The target is a bacterial acetyltransferase of the GNAT family.

Target sequence: MNIKLSTRRNLTLNNILPLYRANEWSAADKPDVLLSALTNSHSLITAWDGDNLVGLGNAISDGHLGVYYPHLLVHPSYQGRGIGYMIMNKMQEIYGGFHMQMLTADGKAIAFYKKIGFERAGQTEPMWIYSGGEH

Starting nanobody, numbered sequentially along the chain like the target: EVQLVESGGGLVQPGGSLRLSCAASGRTFSRYKMGWFRQAPGKGRELVASIRGDGSTTYYPDSVEGRFTISRDNAKRMVYLQMNSLRAEDTAVYYCAAVQSSHNAISYDYWGQGTQVTVSS

Structure prediction before any mutation:
């Protein structure tokens, strides 16, 4: 298996919807909004097996002090092969020196992010207004 | 902690049918997306069906769409895979897996031990 990363922004709905639908993320229910969000991200890293998009991660940032990682996903048939680490290692090349890197995680994804250097915020609690469904 | 136990595998002729079952433990079964994966010798695991916690959405890859049907019974904590029109290339160990549907697209969290399906004349 030869997985190639890319930073190019020329994605189409036919590229991204199979990946989101295979993970059953509700973002696929608003495809034009999803495509716009991904292409307008501060960083967008995609992973490819030939012409098939098999993973992606995006980042929202001021470019200097902080970054938030809204999406990191890998096609279920390609999970467990280090693609998520490849994407996040690329993100660390860009953001590793920033004051704050933030994301949300639960379940066994917490252990994945700990290996990259994230930790729970201790006594600091994240706050959100959340209007989404299950993703 | 969720435990998953598959059953219903076996030997079947091409064109035949099998129904796999997966029994789940735990009080929050309905919060988990459930998936069926298969793995043939020397190949990676392949998703063949998934279903959201409330049953509202299913997914199938092209290789099995129209032949396989996933369903769930949240009251009984069961998930099922109906496999029709079976072919030799469907021969594999089939695994039931679970992940909380709101968070993780890196890996499924819990896995069963697998059940063998062999399609052979």
């Amino acid at each position: 298996m030869n997985i190639k990363l890319s930073t190019r922004r020329n994605l189409t709905l036919n590229n991204i919807l199979p990946l989101y639908r295979a993970n059953e993320w509700s973002a696929a229910d608003k495809p034009d909004v999803l495509l716009s969000a991904l292409t307008n991200s501060h960083s967008l890293i995609t992973a490819w097996d030939g012409d098939n998009l098999v993973g992606l991660g995006n980042a929202i940032s001021d470019g200097h002090l902080g970054v938030y990682y809204p999406h990191l996903l890998v096609h279920p048939s390609y999970q467990g092969r280090g693609i998520g680490y490849m994407i996040m290692n690329k993100m660390q090349e860009i953001y590793g020196g920033f004051h704050m890197q933030m994301l949300t995680a639960d379940g066994k994804a917490i252990a994945f992010y700990k290996k990259i250097g994230f930790e729970r915020a201790g006594q600091t609690e994240p706050m959100w207004i959340y209007s989404g469904g299950e993703h | 902690e969720v435990q998953l136990v598959e059953s219903g595998g076996g030997l079947v002729q091409p064109g035949g049918s099998l129904r796999l079952s997966c029994a789940a433990s735990g009080r929050t079964f309905s919060r988990y997306k459930m998936g069926w994966f298969r793995q043939a010798p020397g190949k990676g695991r392949e998703l063949v069906a998934s279903i959201r916690g409330d049953g509202s959405t299913t997914y199938y890859p092209d290789s099995v769409e129209g032949r396989f049907t996933i369903s769930r019974d949240n009251a009984k904590r069961m998930v099922y895979l109906q496999m029709n029109s079976l072919r030799a290339e469907d021969t594999a160990v089939y695994y039931c897996a679970a992940v909380q549907s709101s968070h993780n697209a890196i890996s499924y969290d819990y896995w069963g031990q697998g059940t063998q399906v062999t399609v052979s004349s």

Every structure and every effect on binding described here is a computed prediction, not a measurement.

Does His103Asn, in the binder's CDR3, help or harm binding? Neither, by the prediction. Histidine only grazes the target's Trp25, Asp106 and His135, while asparagine makes a hydrogen bond to the target's Thr104. The new bond brings no evident advantage, so the starting design remains the parent, the best design so far on which each trial builds.

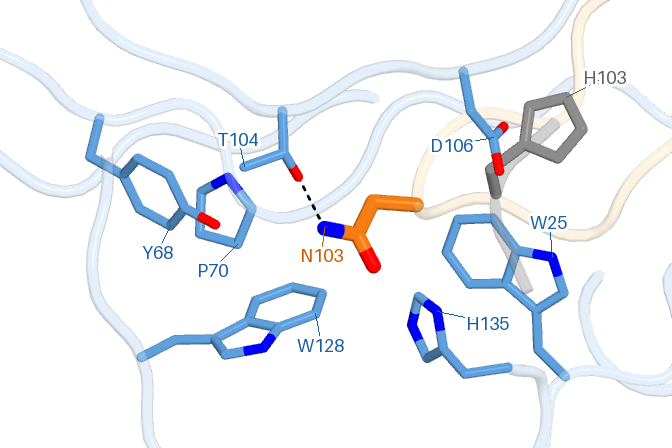
His103Asn near the target's Trp25, Thr104, Asp106 and His135, with the old side chain gray, the new one orange and target residues blue. In every panel, a dashed line is a polar contact in that particular model; only those that persist from model to model count as bonds in the text.

Should we expect Arg52Tyr, in CDR2, to leave binding intact or change it? The prediction is a large change for the worse. Arginine lies against the target's Glu24 and forms hydrogen bonds with it. With tyrosine the complex cannot be modelled with confidence, which suggests that a neutral ring is a poor replacement for a positive charge beside this acidic residue. Arg52 stays.

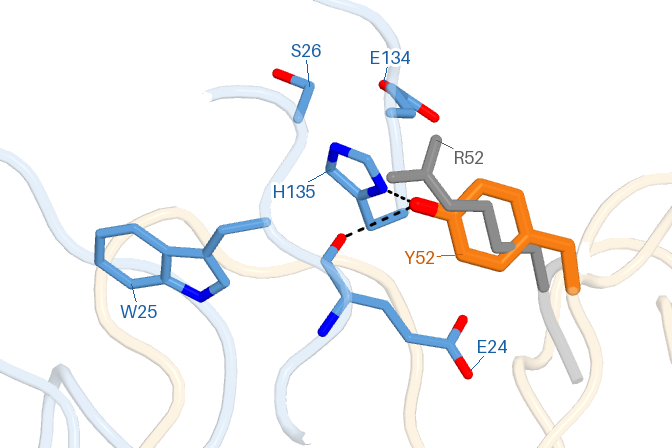
Arg52Tyr beside the target's Glu24, Trp25 and Ser26.

Would Tyr110Arg, in CDR3, destabilise the complex? Yes, it is predicted to do so severely. Tyrosine makes only glancing contact with the target's Lys108, and the arginine variant has no reliable placement. So slight a contact does not explain the result, though arginine might repel the lysine or unsettle the binder's own loop. The parent is kept.

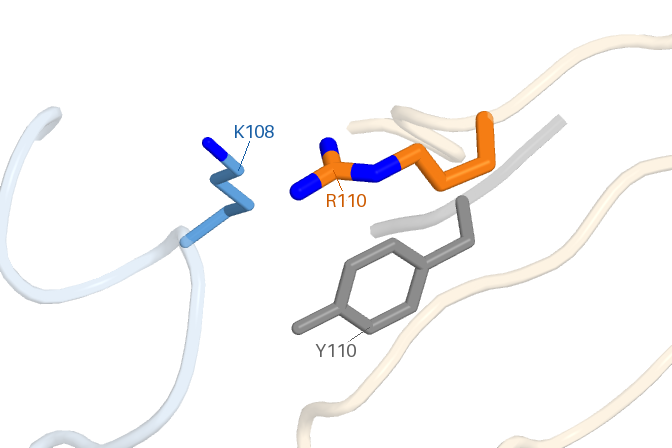
Tyr110Arg near the target's Lys108.

Does Ser107Pro, also in CDR3, tend to improve or spoil binding? It is predicted to spoil it badly. Serine just brushes the target's Gln79, yet proline leaves the binding geometry uncertain. Proline restricts the backbone and removes its amide hydrogen, so it may distort the loop that presents the neighbouring Ala105 and Ile106 to the target. The substitution is dropped.

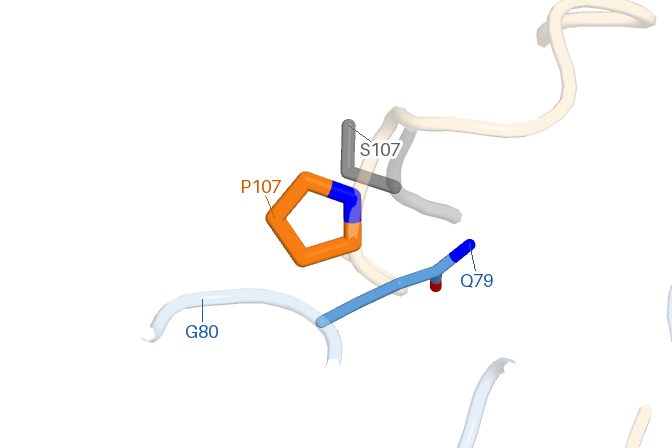
Ser107Pro near the target's Gln79 and Gly80.

Is Ser50Ile, in CDR2, beneficial, detrimental or neutral? Beneficial, as modelled. Serine's hydrogen bond to the target's Glu24 gives way to isoleucine packing against both Asn23 and Glu24. The binder's Arg52 loses a hydrogen bond to the Glu24 backbone but gains salt bridges to Glu24 and Asp29. The binder's Leu47 also reaches the target's Ala22, while its Asp109 stops packing against Lys108.

The larger nonpolar side chain probably fills this space better and may help seat Arg52 between the acids. This variant becomes the parent.

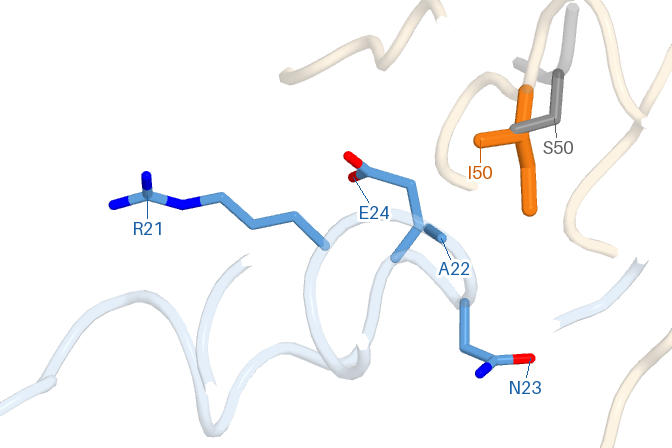
Ser50Ile beside the target's Ala22, Asn23 and Glu24.

With Ile50 in place, does Arg52Tyr help or harm binding? It harms predicted binding greatly. In this parent, arginine forms salt bridges with the target's Glu24 and Asp29 and rests against Ser26. Tyrosine cannot pair with either charge, and again no dependable complex emerges. The same result in two backgrounds strengthens the case for keeping Arg52.

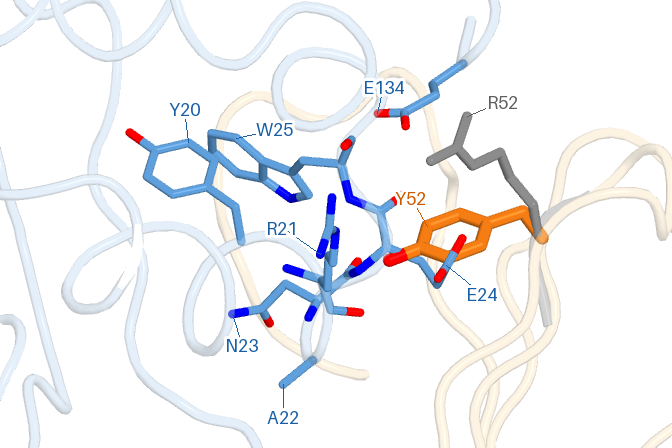
Arg52Tyr overlaid on the parent's pose, near the target's Asn23, Glu24 and Trp25.

Should we expect Asp109Asn, in CDR3, to preserve binding or alter it? It is expected to alter it, much for the worse. Aspartate sits against the target's Gly107 and makes hydrogen bonds with Lys108, including one to its backbone. Asparagine is nearly the same shape, yet the variant cannot be placed with confidence. The negative charge probably matters, since Lys108 lies at the start of a helix, where exposed backbone amides favor an anion. Asp109 is retained.

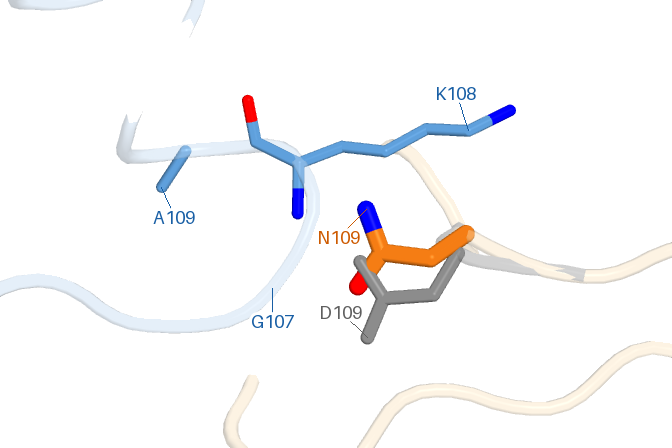
Asp109Asn overlaid on the parent's pose, beside the target's Gly107, Lys108 and Ala109.

Would Tyr59Ile, in CDR2, destabilise the complex? Yes, the predicted loss of stability is large. The tyrosine lies across the target's Arg21, Ala22 and Glu24, whereas isoleucine yields no trustworthy arrangement. A shorter, branched side chain probably cannot cover the surface that the flat ring spans, even though it is hydrophobic. The parent stands.

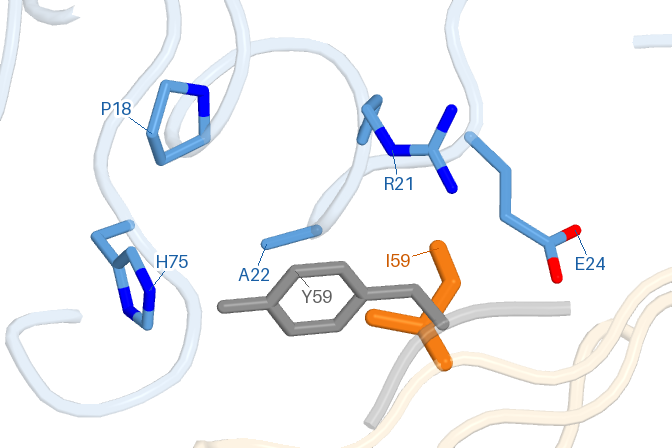
Tyr59Ile beside the target's Arg21, Ala22 and Glu24.

Does Asp109Tyr tend to improve or spoil binding? The prediction has it spoiling binding severely. Aspartate's contacts with the target's Gly107 and Lys108 are replaced by no well-defined interface. Bulk may add to the problem, but asparagine fares badly too, so the missing negative charge is the simplest shared explanation. Aspartate stays.

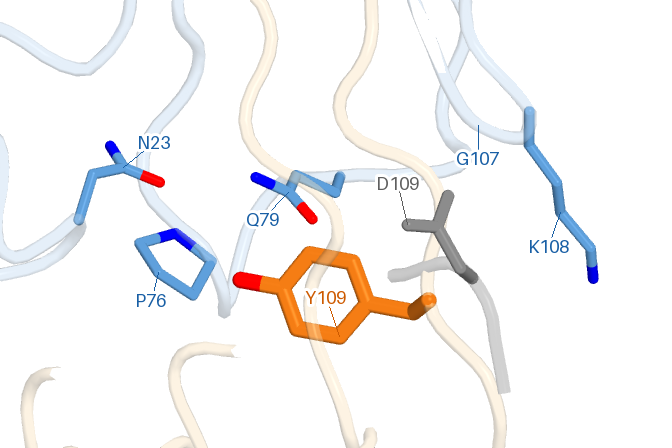
Asp109Tyr overlaid on the parent's pose, with the target's Pro76, Gln79, Gly107 and Lys108.

Is Tyr108Trp, in the binder's CDR3, beneficial, detrimental or neutral? It is predicted to be about neutral. Tyrosine packs against the target's Pro76, while tryptophan only skims Pro76, Gln79 and Lys108. The binder's His103 also loses a backbone hydrogen bond to the target's Leu72. The position appears to tolerate a larger aromatic ring without profiting from it, so the parent keeps Tyr108.

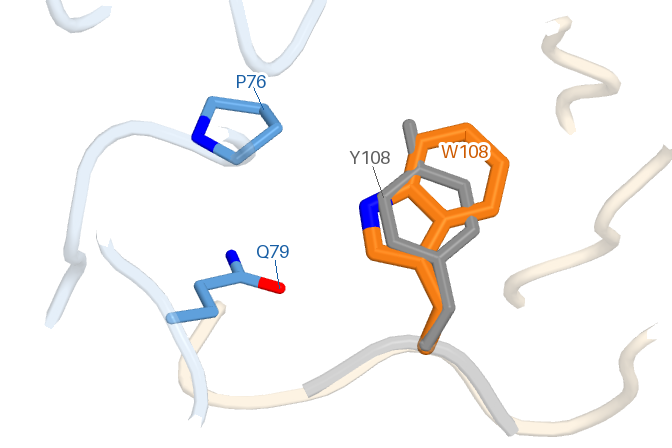
Tyr108Trp near the target's Pro76 and Gln79.

Does Ile106Ser, in CDR3, help or harm binding? It harms it, according to the prediction. Isoleucine nestles among the target's Leu72, Ala109 and Phe112, while serine gives up that packing and makes a backbone hydrogen bond to Gly80.

Nearby contacts shift as well. The binder's His103 leaves the target's Leu72 and Tyr130 for Tyr113, its Asn104 loses Tyr113, and its Ser102 gains a hydrogen bond to Asp106. The new polar contacts apparently cannot repay the loss of a hydrophobic anchor, and Ile106 is kept.

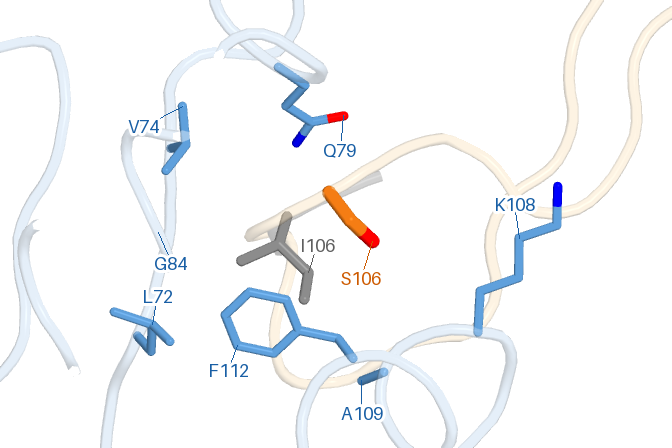
Ile106Ser among the target's Leu72, Ala109 and Phe112.

Should we expect Ala105Ser, in CDR3, to leave binding intact or change it? It is predicted to change it for the better. Alanine packs against the target's Asn23, Trp25 and Leu73, and its backbone forms hydrogen bonds with Leu72, Val74 and Gln79. Serine keeps all of these and adds a hydrogen bond to Trp25. The hydroxyl seems small enough to fit this close-packed site while finding a polar partner. Ser105 joins Ile50 in the new parent.

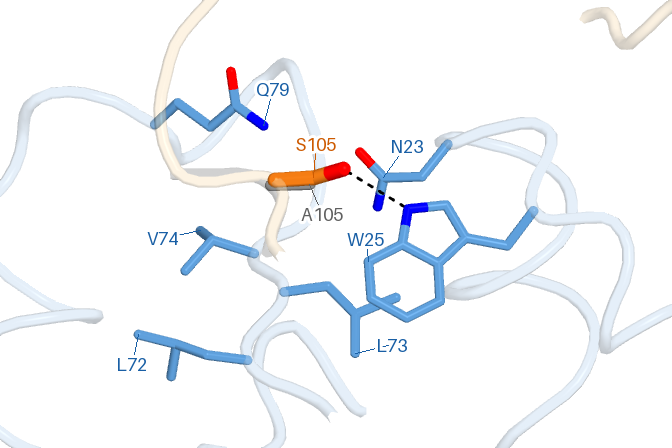
Ala105Ser among the target's Asn23, Trp25, Leu72, Leu73, Val74 and Gln79.

Would Thr57Ser, in CDR2, destabilise the complex? No, the modelled complex is stabilised. Both side chains form a hydrogen bond to the target's Glu24, but with serine the binder's Arg52 and Tyr59 gain packing against that glutamate. Removing threonine's methyl group may let these neighbours close in. Ser57 is carried forward with Ile50 and Ser105.

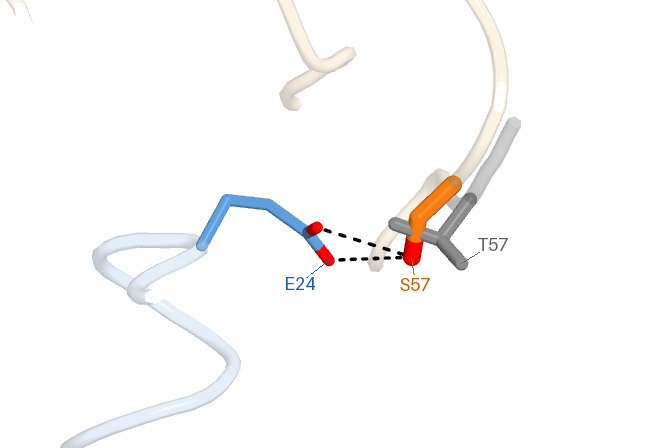
Thr57Ser beside the target's Glu24.

Does Arg52Lys tend to improve or spoil binding? It spoils predicted binding by a wide margin. Arginine packs against the target's Glu24 and Ser26 and forms salt bridges with Glu24 and Asp29. Lysine retains only the Glu24 packing, and the binder's Ile50 loses touch with Asn23.

Positive charge alone therefore seems insufficient. Taken with the tyrosine trials, this points to a need for arginine's reach and its broad guanidinium group, which can engage two acids at once. The parent is unchanged.

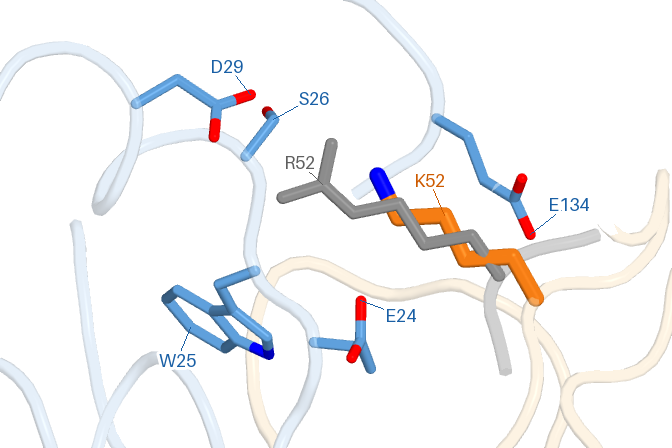
Arg52Lys near the target's Glu24, Ser26 and Asp29.

Is Tyr108Lys beneficial, detrimental or neutral? Strongly detrimental, as computed. The binder's tyrosine rests on the target's Pro76, and with lysine no convincing complex is found. Tryptophan is tolerated despite little contact with Pro76, so lost packing there is unlikely to be the whole cause. An aromatic ring may support CDR3 itself, or a positive charge may be unwelcome near the target's own Lys108. Tyrosine is retained.

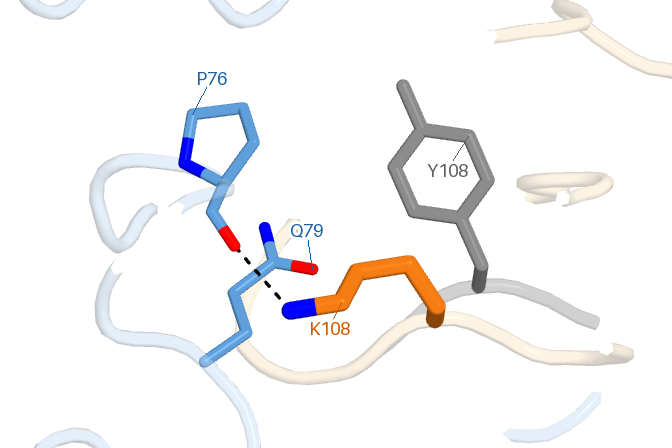
Tyr108Lys near the target's Pro76 and Gln79.

Does Asn104Asp, in the binder's CDR3, help or harm binding? It is predicted to do great harm. Asparagine packs against the target's Leu72 and Tyr113 and forms a hydrogen bond to the backbone of its Thr104. Aspartate keeps only the Leu72 contact, and the binder's Asp54 ends up close to the like-charged target Glu134. Aspartate lacks the amide's hydrogen-bond donor, and its charge is probably costly to bury beside leucine. Asn104 stays.

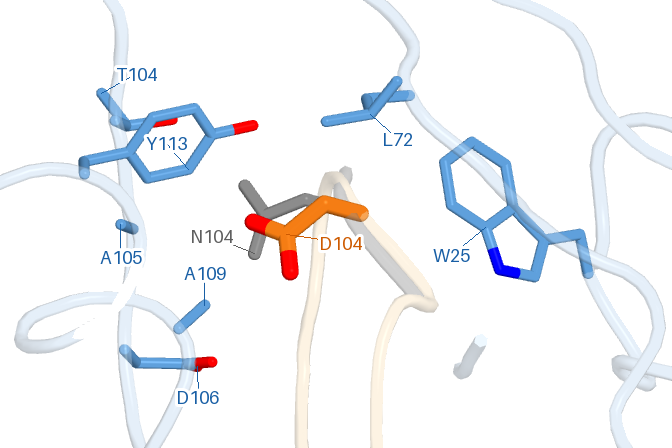
Asn104Asp among the target's Leu72, Thr104, Asp106 and Tyr113.

The best design overall carries Ser50Ile+Thr57Ser+Ala105Ser. It has a confidently modelled interface and is predicted to bind far better than the starting nanobody.

Final sequence: EVQLVESGGGLVQPGGSLRLSCAASGRTFSRYKMGWFRQAPGKGRELVAIIRGDGSSTYYPDSVEGRFTISRDNAKRMVYLQMNSLRAEDTAVYYCAAVQSSHNSISYDYWGQGTQVTVSS

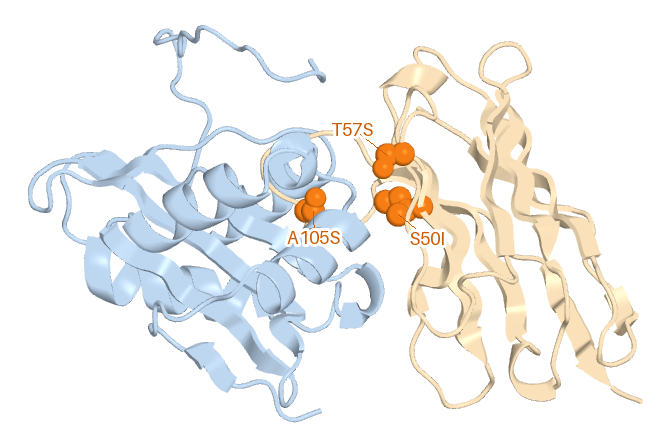
The final complex, with the target pale blue, the binder pale orange and the side chains that differ from the start as orange spheres.

The predictions favor a binder that grips this target in two main places. Around the target's Glu24, they favor arginine at binder position 52 to reach both Glu24 and Asp29, nonpolar bulk at 50, a small hydroxyl at 57 and tyrosine at 59 to cover Arg21 and Ala22.

Along the target's strand from Leu72 to Val74, they favor a CDR3 that pairs backbone to backbone. Here the binder does best with serine at 105 to bond with Trp25, hydrophobic isoleucine at 106 against Leu72, Ala109 and Phe112, and a neutral amide at 104. Flanking these, an aromatic ring suits binder position 108 near the target's Pro76, and aspartate suits 109 beside the target's Lys108. Position 103 accepts histidine or asparagine.

The predictions weigh against replacing the binder's Arg52, even with lysine, removing the charge of Asp109, putting an acid at 104, or giving up the ring at 59 or the hydrophobic side chain at 106. They also disfavor proline at 107, lysine at 108 and arginine at 110, so even residues that make little contact with the target need care.